# Editing a minibinder against a tetratricopeptide repeat protein

A tyrosine near the target's C-terminus stands out in this site, its ring meeting both the second and third helices of the starting binder. The target is a tetratricopeptide repeat protein from Delftia acidovorans, and the binder has 75 residues.

Target: MTNELFAIASEAYNRRNYRKALNLFLESANSEDADSMLMLGVIYGSGKGVEIDFKRSIEWGEKSVAAGSISAILNLGITYRTIGDLVKAKNWFEKSLDAGDVEAALHLAKIYMVRELEVEKMKKYLDIVIIGKDALEIKKTEAVELRKYLFK

Starting binder: MKFEIKFESDNPEAKELLEKYYEELKEKYGDEAAENIFEEFIHLVNLVIKRNGDDDDLEKIFKFLYKSIVPEPVV

Structure prediction before any mutation:
Amino acid sequence: MTNELFAIASEAYNRRNYRKALNLFLESANSEDADSMLMLGVIYGSGKGVEIDFKRSIEWGEKSVAAGSISAILNLGITYRTIGDLVKAKNWFEKSLDAGDVEAALHLAKIYMVRELEVEKMKKYLDIVIIGKDALEIKKTEAVELRKYLFK
Amino acid sequence: MKFEIKFESDNPEAKELLEKYYEELKEKYGDEAAENIFEEFIHLVNLVIKRNGDDDDLEKIFKFLYKSIVPEPVV
């Protein structure tokens, strides 16, 4: 598809030229590019080249989900966790996990870490990450280390 | 600071590192979100200390837990 703008915007983002990246992602998102909408959510949620705006981050994330992005589901969970809405964060992470993103289990495990009475759920979700075929090795390593510190 | 750390022993280096992390979170996310993130981090720190004690390598453990708890969106 015609994602040349996304590629140029992504290169600008990777070079930390966040203002240029923002403008190009906005232009690309006008063509309903789900990946550009995802990146707009990231930019507003992290304050890269703009003031942090969690409301706009969520709005762009929801548009990205509607356009078919699975990664935006996970990122909405992350954003809701960041602003302290753990009920919505948990719900979004569960949707992400149901969609096949096993790394969402790591985020669910972290939510349960603050509830000592929920230790078996924390352990369950850490093991889903560790055993997962498609989980990134860095995320598996993180889950292993967390398990080691918490269940010695 | 309004957060309580449950050290078994006096550990001024660890306290200084945690204060540094709190200031970093405020600069990055603003006061309200930083409080939410830091509260989760401190709870995890206290849980790890409770289960393992506060032996050496606390700085390494805190750096790992901080990196683990700080939200990072997927790009």
């Amino acid at each position: 598809m015609t994602n040349e703008l996304f590629a140029i915007a992504s290169e600008a983002y990777n070079r930390r030229n966040y203002r240029k990246a923002l403008n190009l992602f906005l232009e690309s998102a006008n063509s309903e590019d789900a990946d550009s909408m995802l990146m707009l959510g990231v930019i507003y949620g992290s304050g890269k080249g703009v003031e942090i705006d969690f409301k706009r981050s969520i709005e762009w994330g929801e548009k990205s989900v509607a356009a078919g992005s699975i990664s935006a589901i996970l990122n909405l969970g992350i954003t809701y966790r960041t602003i302290g809405d753990l009920v919505k964060a948990k719900n979004w992470f569960e949707k992400s996990l149901d969609a096949g993103d096993v790394e969402a289990a790591l985020h669910l495990a972290k939510i349960y870490m603050v509830r000592e009475l929920e230790v078996e759920k924390m352990k369950k979700y850490l093991d889903i990450v560790i055993i997962g075929k498609d989980a990134l090795e860095i995320k598996k390593t993180e889950a292993v280390e967390l398990r080691k510190y918490l269940f010695k | 600071m309004k957060f309580e750390i449950k050290f078994e022993s006096d550990n001024p280096e660890a306290k200084e590192l945690l204060e540094k992390y709190y200031e970093e979170l405020k600069e990055k996310y603003g006061d309200e979100a930083a409080e939410n993130i830091f509260e989760e981090f401190i709870h995890l720190v206290n849980l790890v200390i409770k289960r393992n004690g506060d032996d050496d390598d606390l700085e390494k453990i805190f750096k790992f837990l901080y990196k683990s708890i700080v939200p990072e969106p997927v790009v």

All structures and binding effects here are model predictions, not experimental findings. Each mutant edits the binder and is compared with the best design so far.

## V75A

Binder Val75 ends the tail loop, against target Met39. What does alanine do there?

Prediction: Predicted binding is about the same, and the edit is dropped. Alanine still reaches Met39, so a small side chain seems sufficient.

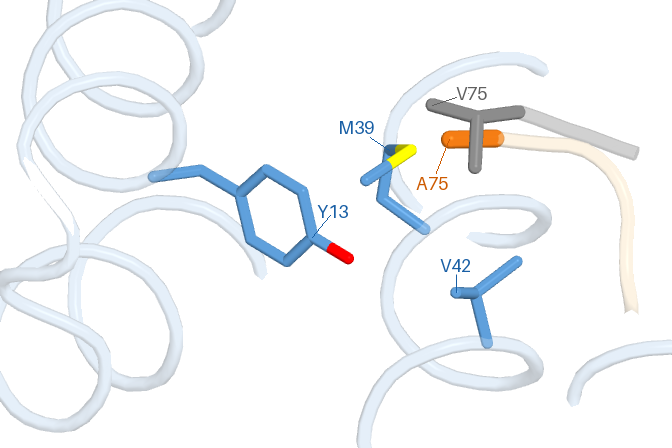
V75A near target Met39, with the old side chain gray, the new one orange and target residues blue. The close-ups each come from a single predicted structure, whose polar contacts are dashed; the text follows the consensus of the predictions, so the two can differ.

## A33S and E72R

Binder Ala33, in helix 2, rests on target Phe54 and Thr82, while Glu72 in the tail grazes Ile78. How do serine and arginine fare?

Prediction: The mutant is a poorer predicted binder. Ser33 trades packing for a hydrogen bond to Thr82's backbone, and Arg72 may be repelled by target Lys139 nearby.

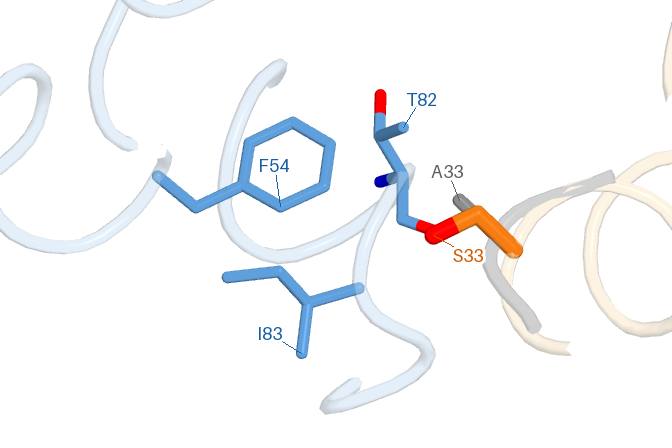
A33S beside target Phe54, Thr82 and Ile83.

## E40L and L44Y

In helix 2, binder Glu40 forms a salt bridge with target Arg81, and Leu44 touches Met113 and Leu150. What follows from these swaps?

Prediction: It is a comparable predicted binder and is not kept. Leu40 lies against target Arg81, Leu86 and Val114, and Tyr44 against Lys110 and Met113. New packing may offset the lost salt bridge.

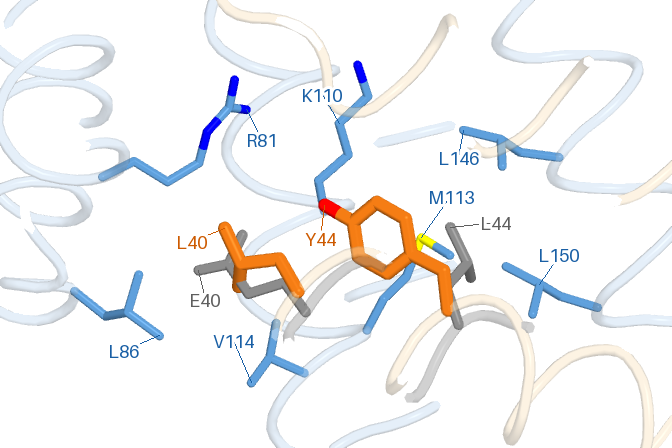
E40L and L44Y among target Arg81, Met113 and Val114.

## V48F, F64A and S68D

Binder Val48 touches target Tyr149. In helix 3, Phe64 covers Glu142, Glu145, Leu146 and Tyr149, while Ser68 hydrogen-bonds to Lys110 and Glu142. What if all three change?

Prediction: A far poorer predicted binder results, with no reliable placement on the target. Losing the ring, crowding Tyr149 or setting an acid beside Glu142 could each contribute.

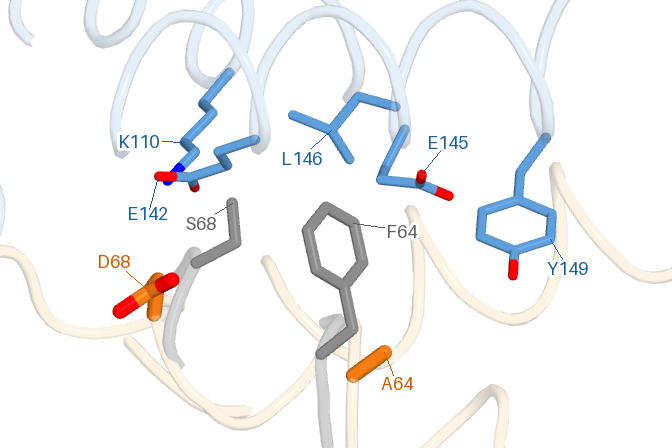
S68D and F64A near target Lys110, Glu142 and Tyr149.

## P73F

Binder Pro73, in the tail, touches target Val42. What does phenylalanine do here?

Prediction: This mutant is a better predicted binder and becomes the best design so far. The ring contacts target Val42, Gly45, Ser46, Asn75, Ile78 and Thr79, probably filling a hollow between helices that proline leaves open.

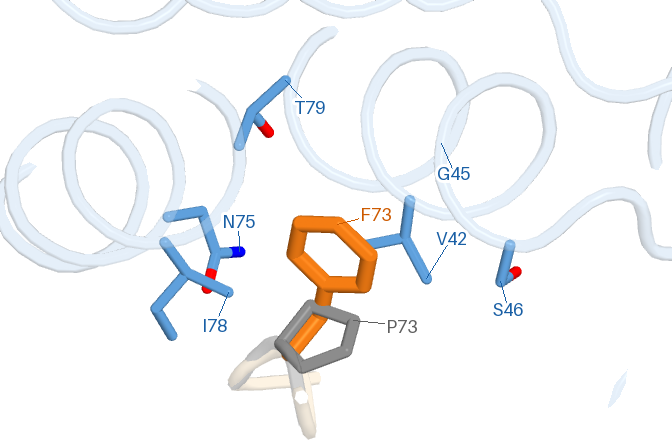
P73F among target Val42, Gly45, Ile78 and Thr79.

## N36M and E72I

Binder Asn36, in helix 2, hydrogen-bonds to target Ile83's backbone and touches Gly84. Glu72 brushes Ile78 and Lys139. How do nonpolar replacements fare?

Prediction: They make a far poorer predicted binder, with no dependable docked structure. Methionine cannot reproduce asparagine's hydrogen bond, though the edit at 72 may share the blame.

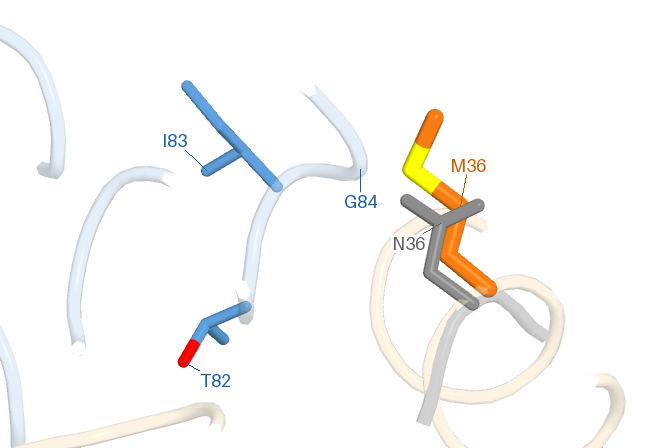
N36M, laid onto the earlier design's pose, near target Ile83 and Gly84.

## K28F, L47V and I69F

Binder Lys28, in helix 1, grazes target Ser46 and Ile52. Leu47 touches Leu150, and Ile69 meets Arg81 through packing and a backbone hydrogen bond. What do these edits bring?

Prediction: The result is a poorer predicted binder. Phe28 and Val47 keep similar contacts, while Phe69 retains the hydrogen bond but packs against target Lys110 and Met113. Binder Val48 and Asn52 lose Tyr149, which may explain the decline.

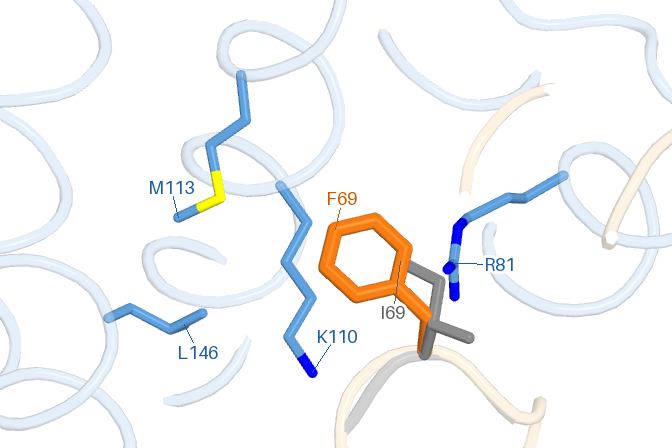
I69F near target Arg81, Lys110 and Met113.

## L47V, K50S and F64L

Binder Leu47 touches target Leu150, Lys50 pairs with Glu116, and Phe64 spans Glu142 to Tyr149. What happens with smaller side chains?

Prediction: Together they give a poorer predicted binder. Val47 shifts to target Met113, the salt bridge disappears, and Leu64 reaches only Glu145 and Tyr149. Any of these changes could matter.

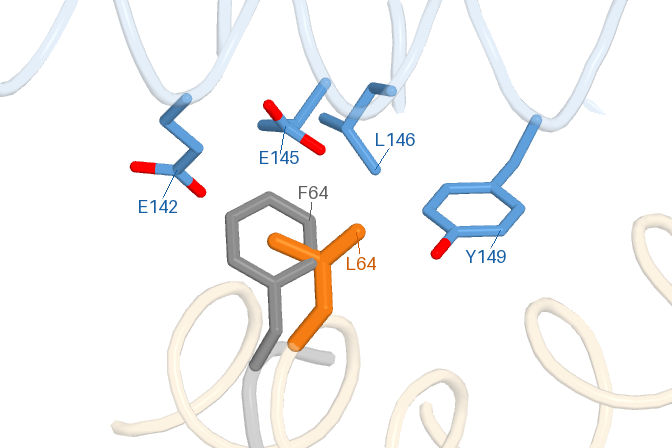
F64L beside target Glu142, Glu145, Leu146 and Tyr149.

## A33F, F64H and V75M

Binder Ala33 touches target Phe54, Phe64 lies over Leu146 and its neighbors, and Val75 meets Met39. How does this combination fare?

Prediction: It is a poorer predicted binder. Phe33 adds target Ile83 and Met75 adds Tyr13 and Val42, but His64 holds only Glu145, with a hydrogen bond. Lost nonpolar coverage is a plausible cause.

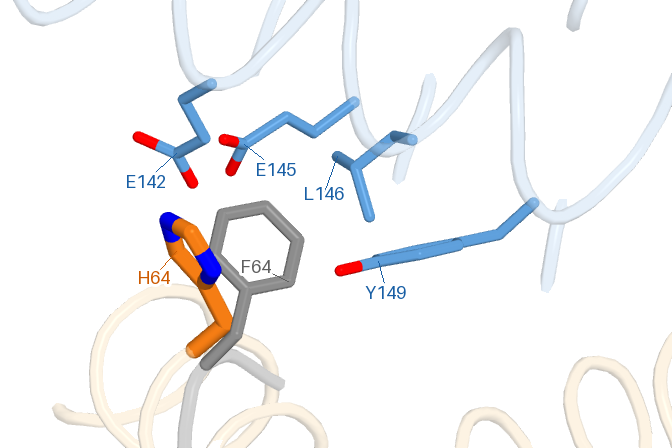
F64H beside target Glu145, Leu146 and Tyr149.

## A33G, L44A and R51A

Along helix 2, binder Ala33 touches target Phe54, Leu44 meets Met113 and Leu150, and Arg51 hydrogen-bonds to Leu150's backbone. What does trimming them do?

Prediction: The mutant is a similar predicted binder and is set aside. All three now scarcely reach the target, so their contacts may be dispensable, or offset by new ones at target Thr82 and Ile78.

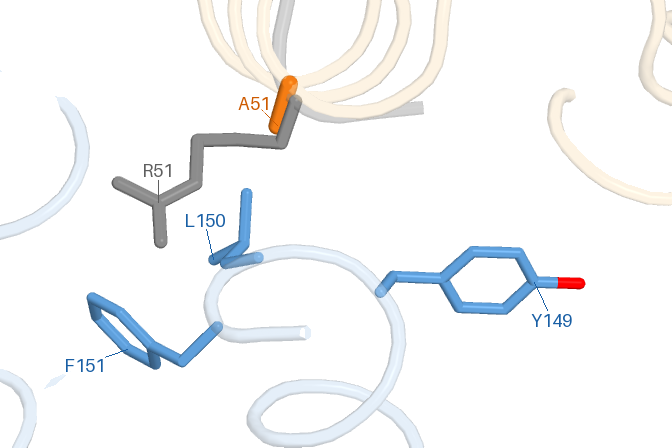
R51A near target Tyr149, Leu150 and Phe151.

## I61V and P71V

Binder Ile61, in helix 3, touches target Tyr149, and Pro71 in the tail touches Thr82. What does valine do at both?

Prediction: Predicted binding hardly moves, and neither edit is retained. Val61 keeps Tyr149 while Val71 moves to target Ile78 and His107, apparently an even exchange.

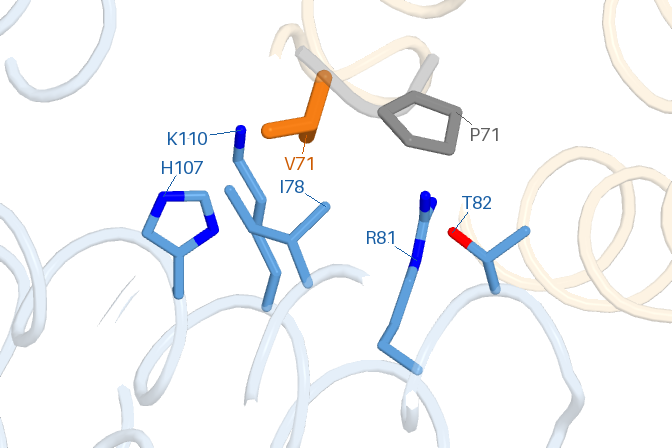
P71V near target Ile78, Thr82 and His107.

## I37M, I69A and F73K

Binder Ile37 touches target Thr82, Ile69 meets Arg81, and Phe73 sits between Val42 and Ile78. What comes of replacing them?

Prediction: This is a far poorer predicted binder. Met37 keeps Thr82, but Ala69 nearly loses Arg81. Lys73 hydrogen-bonds to target Ser57 and Thr79 while giving up Gly45 and Ser46; burying its charge may cost more than those bonds repay.

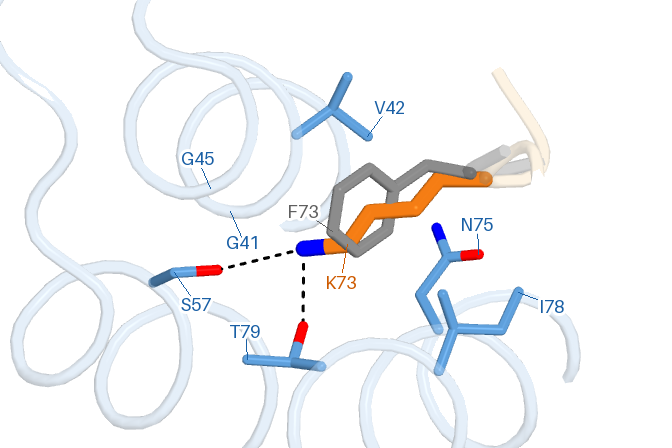
F73K among target Val42, Ser57 and Thr79.

## L44M and N52S

Binder Leu44 touches target Met113 and Leu150. Asn52, late in helix 2, hydrogen-bonds to Tyr149's backbone and touches Lys152. How do methionine and serine fare?

Prediction: The pair yields a better predicted binder, now the best design so far. Met44 keeps Met113, Ser52 loses the hydrogen bond, and binder Leu47 gains target Met122. The contacts do not clearly explain the gain.

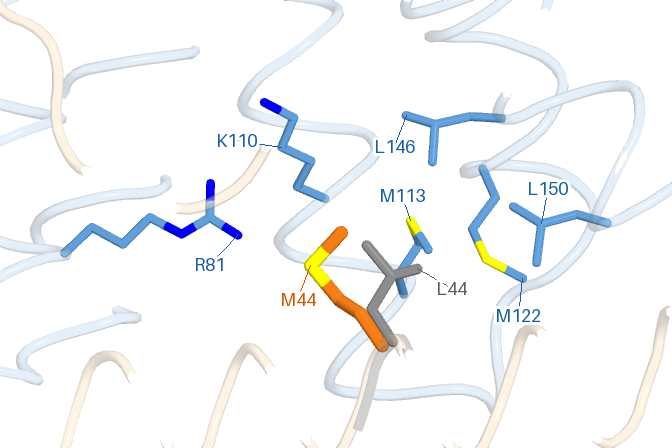
L44M near target Met113, Met122 and Leu150.

## E40Q, H43A and E59V

Binder Glu40 forms a salt bridge with target Arg81 and, like His43, touches Val114. Glu59, in helix 3, has no lasting target contact. What do these edits do?

Prediction: A better predicted binder emerges and becomes the best design so far. Gln40 hydrogen-bonds to Arg81's side chain and backbone, Ala43 keeps Val114, and Val59 stays clear. Binder Ile69 also packs against Arg81 again. Glutamine's ability to both donate and accept hydrogen bonds may help, but no edit is isolated.

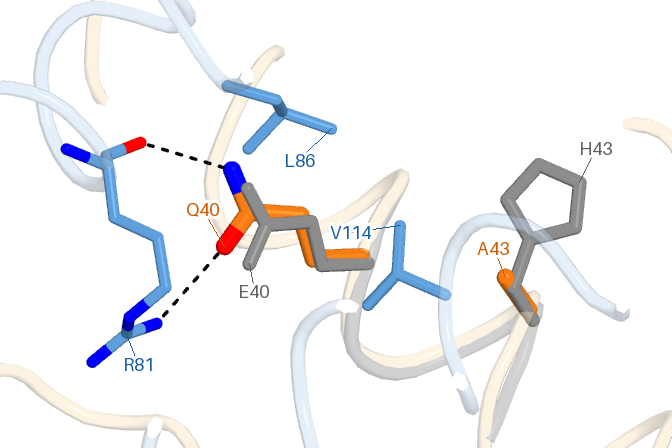
E40Q and H43A near target Arg81, Leu86 and Val114.

## D31K, D54G and D56E

Binder Asp31 in helix 2 and the loop residues Asp54 and Asp56 make no sustained target contact. What happens when they change?

Prediction: It is an equivalent predicted binder and is not adopted. The replacements also stay off the target, probably explaining the lack of change.

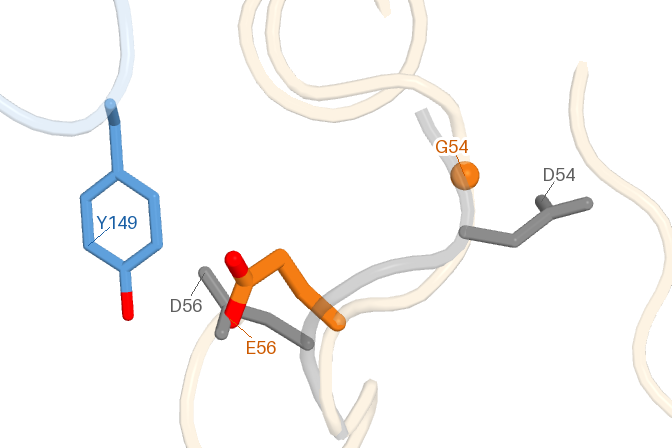
D56E and D54G, shown with target Tyr149.

## V74I

Binder Val74, in the tail, touches target Leu74 and makes a backbone hydrogen bond to Asn75. What does isoleucine do?

Prediction: Predicted binding stays level, so valine remains. Both contacts persist, and the extra carbon seems to add little.

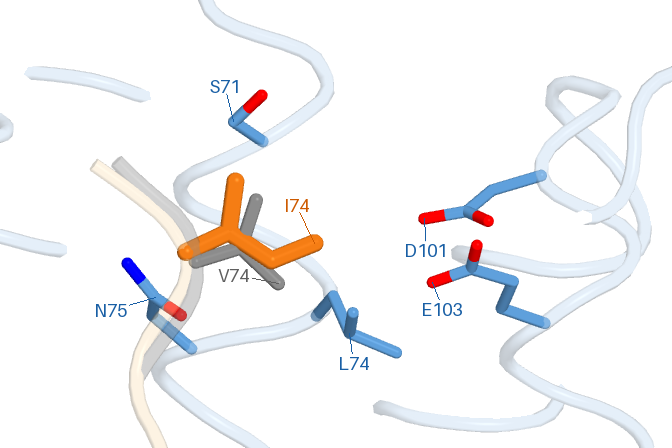
V74I beside target Leu74 and Asn75.

## What this target wants

The best design overall carries P73F, L44M, N52S, E40Q, H43A and E59V. It is a far better predicted binder than the start, with a confidently modelled interface.

Final binder: MKFEIKFESDNPEAKELLEKYYEELKEKYGDEAAENIFEQFIAMVNLVIKRSGDDDDLVKIFKFLYKSIVPEFVV

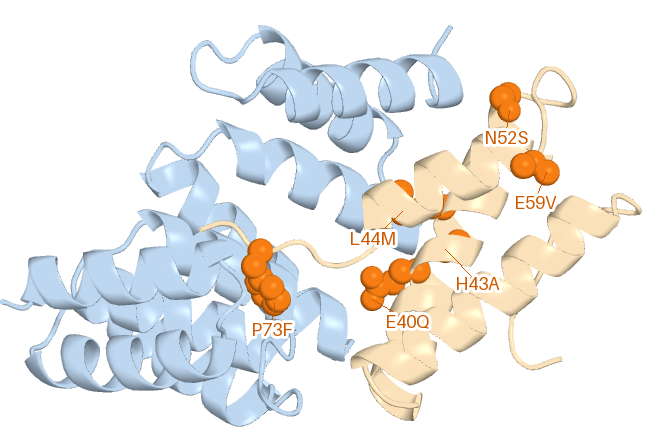
The final complex, with the target pale blue, the binder pale orange and changed side chains as orange spheres.

The predictions most clearly favor an aromatic ring at binder position 73, between target Val42 and Ile78. They also favor keeping binder Phe64 over target Leu146 and Tyr149, Leu47 near Leu150, and Ile69 against Arg81, although that evidence comes from combined edits.

Among polar contacts, the favored design places binder Gln40 at target Arg81, Asn36 at Ile83's backbone, and Ser68 at Lys110 and Glu142. Binder positions 44, 51, 61, 71, 74 and 75 appear more tolerant.

On the same combined evidence, the predictions argue against smaller or polar residues at 64, lysine at 73, an acid at 68, methionine at 36, and arginine or isoleucine at 72.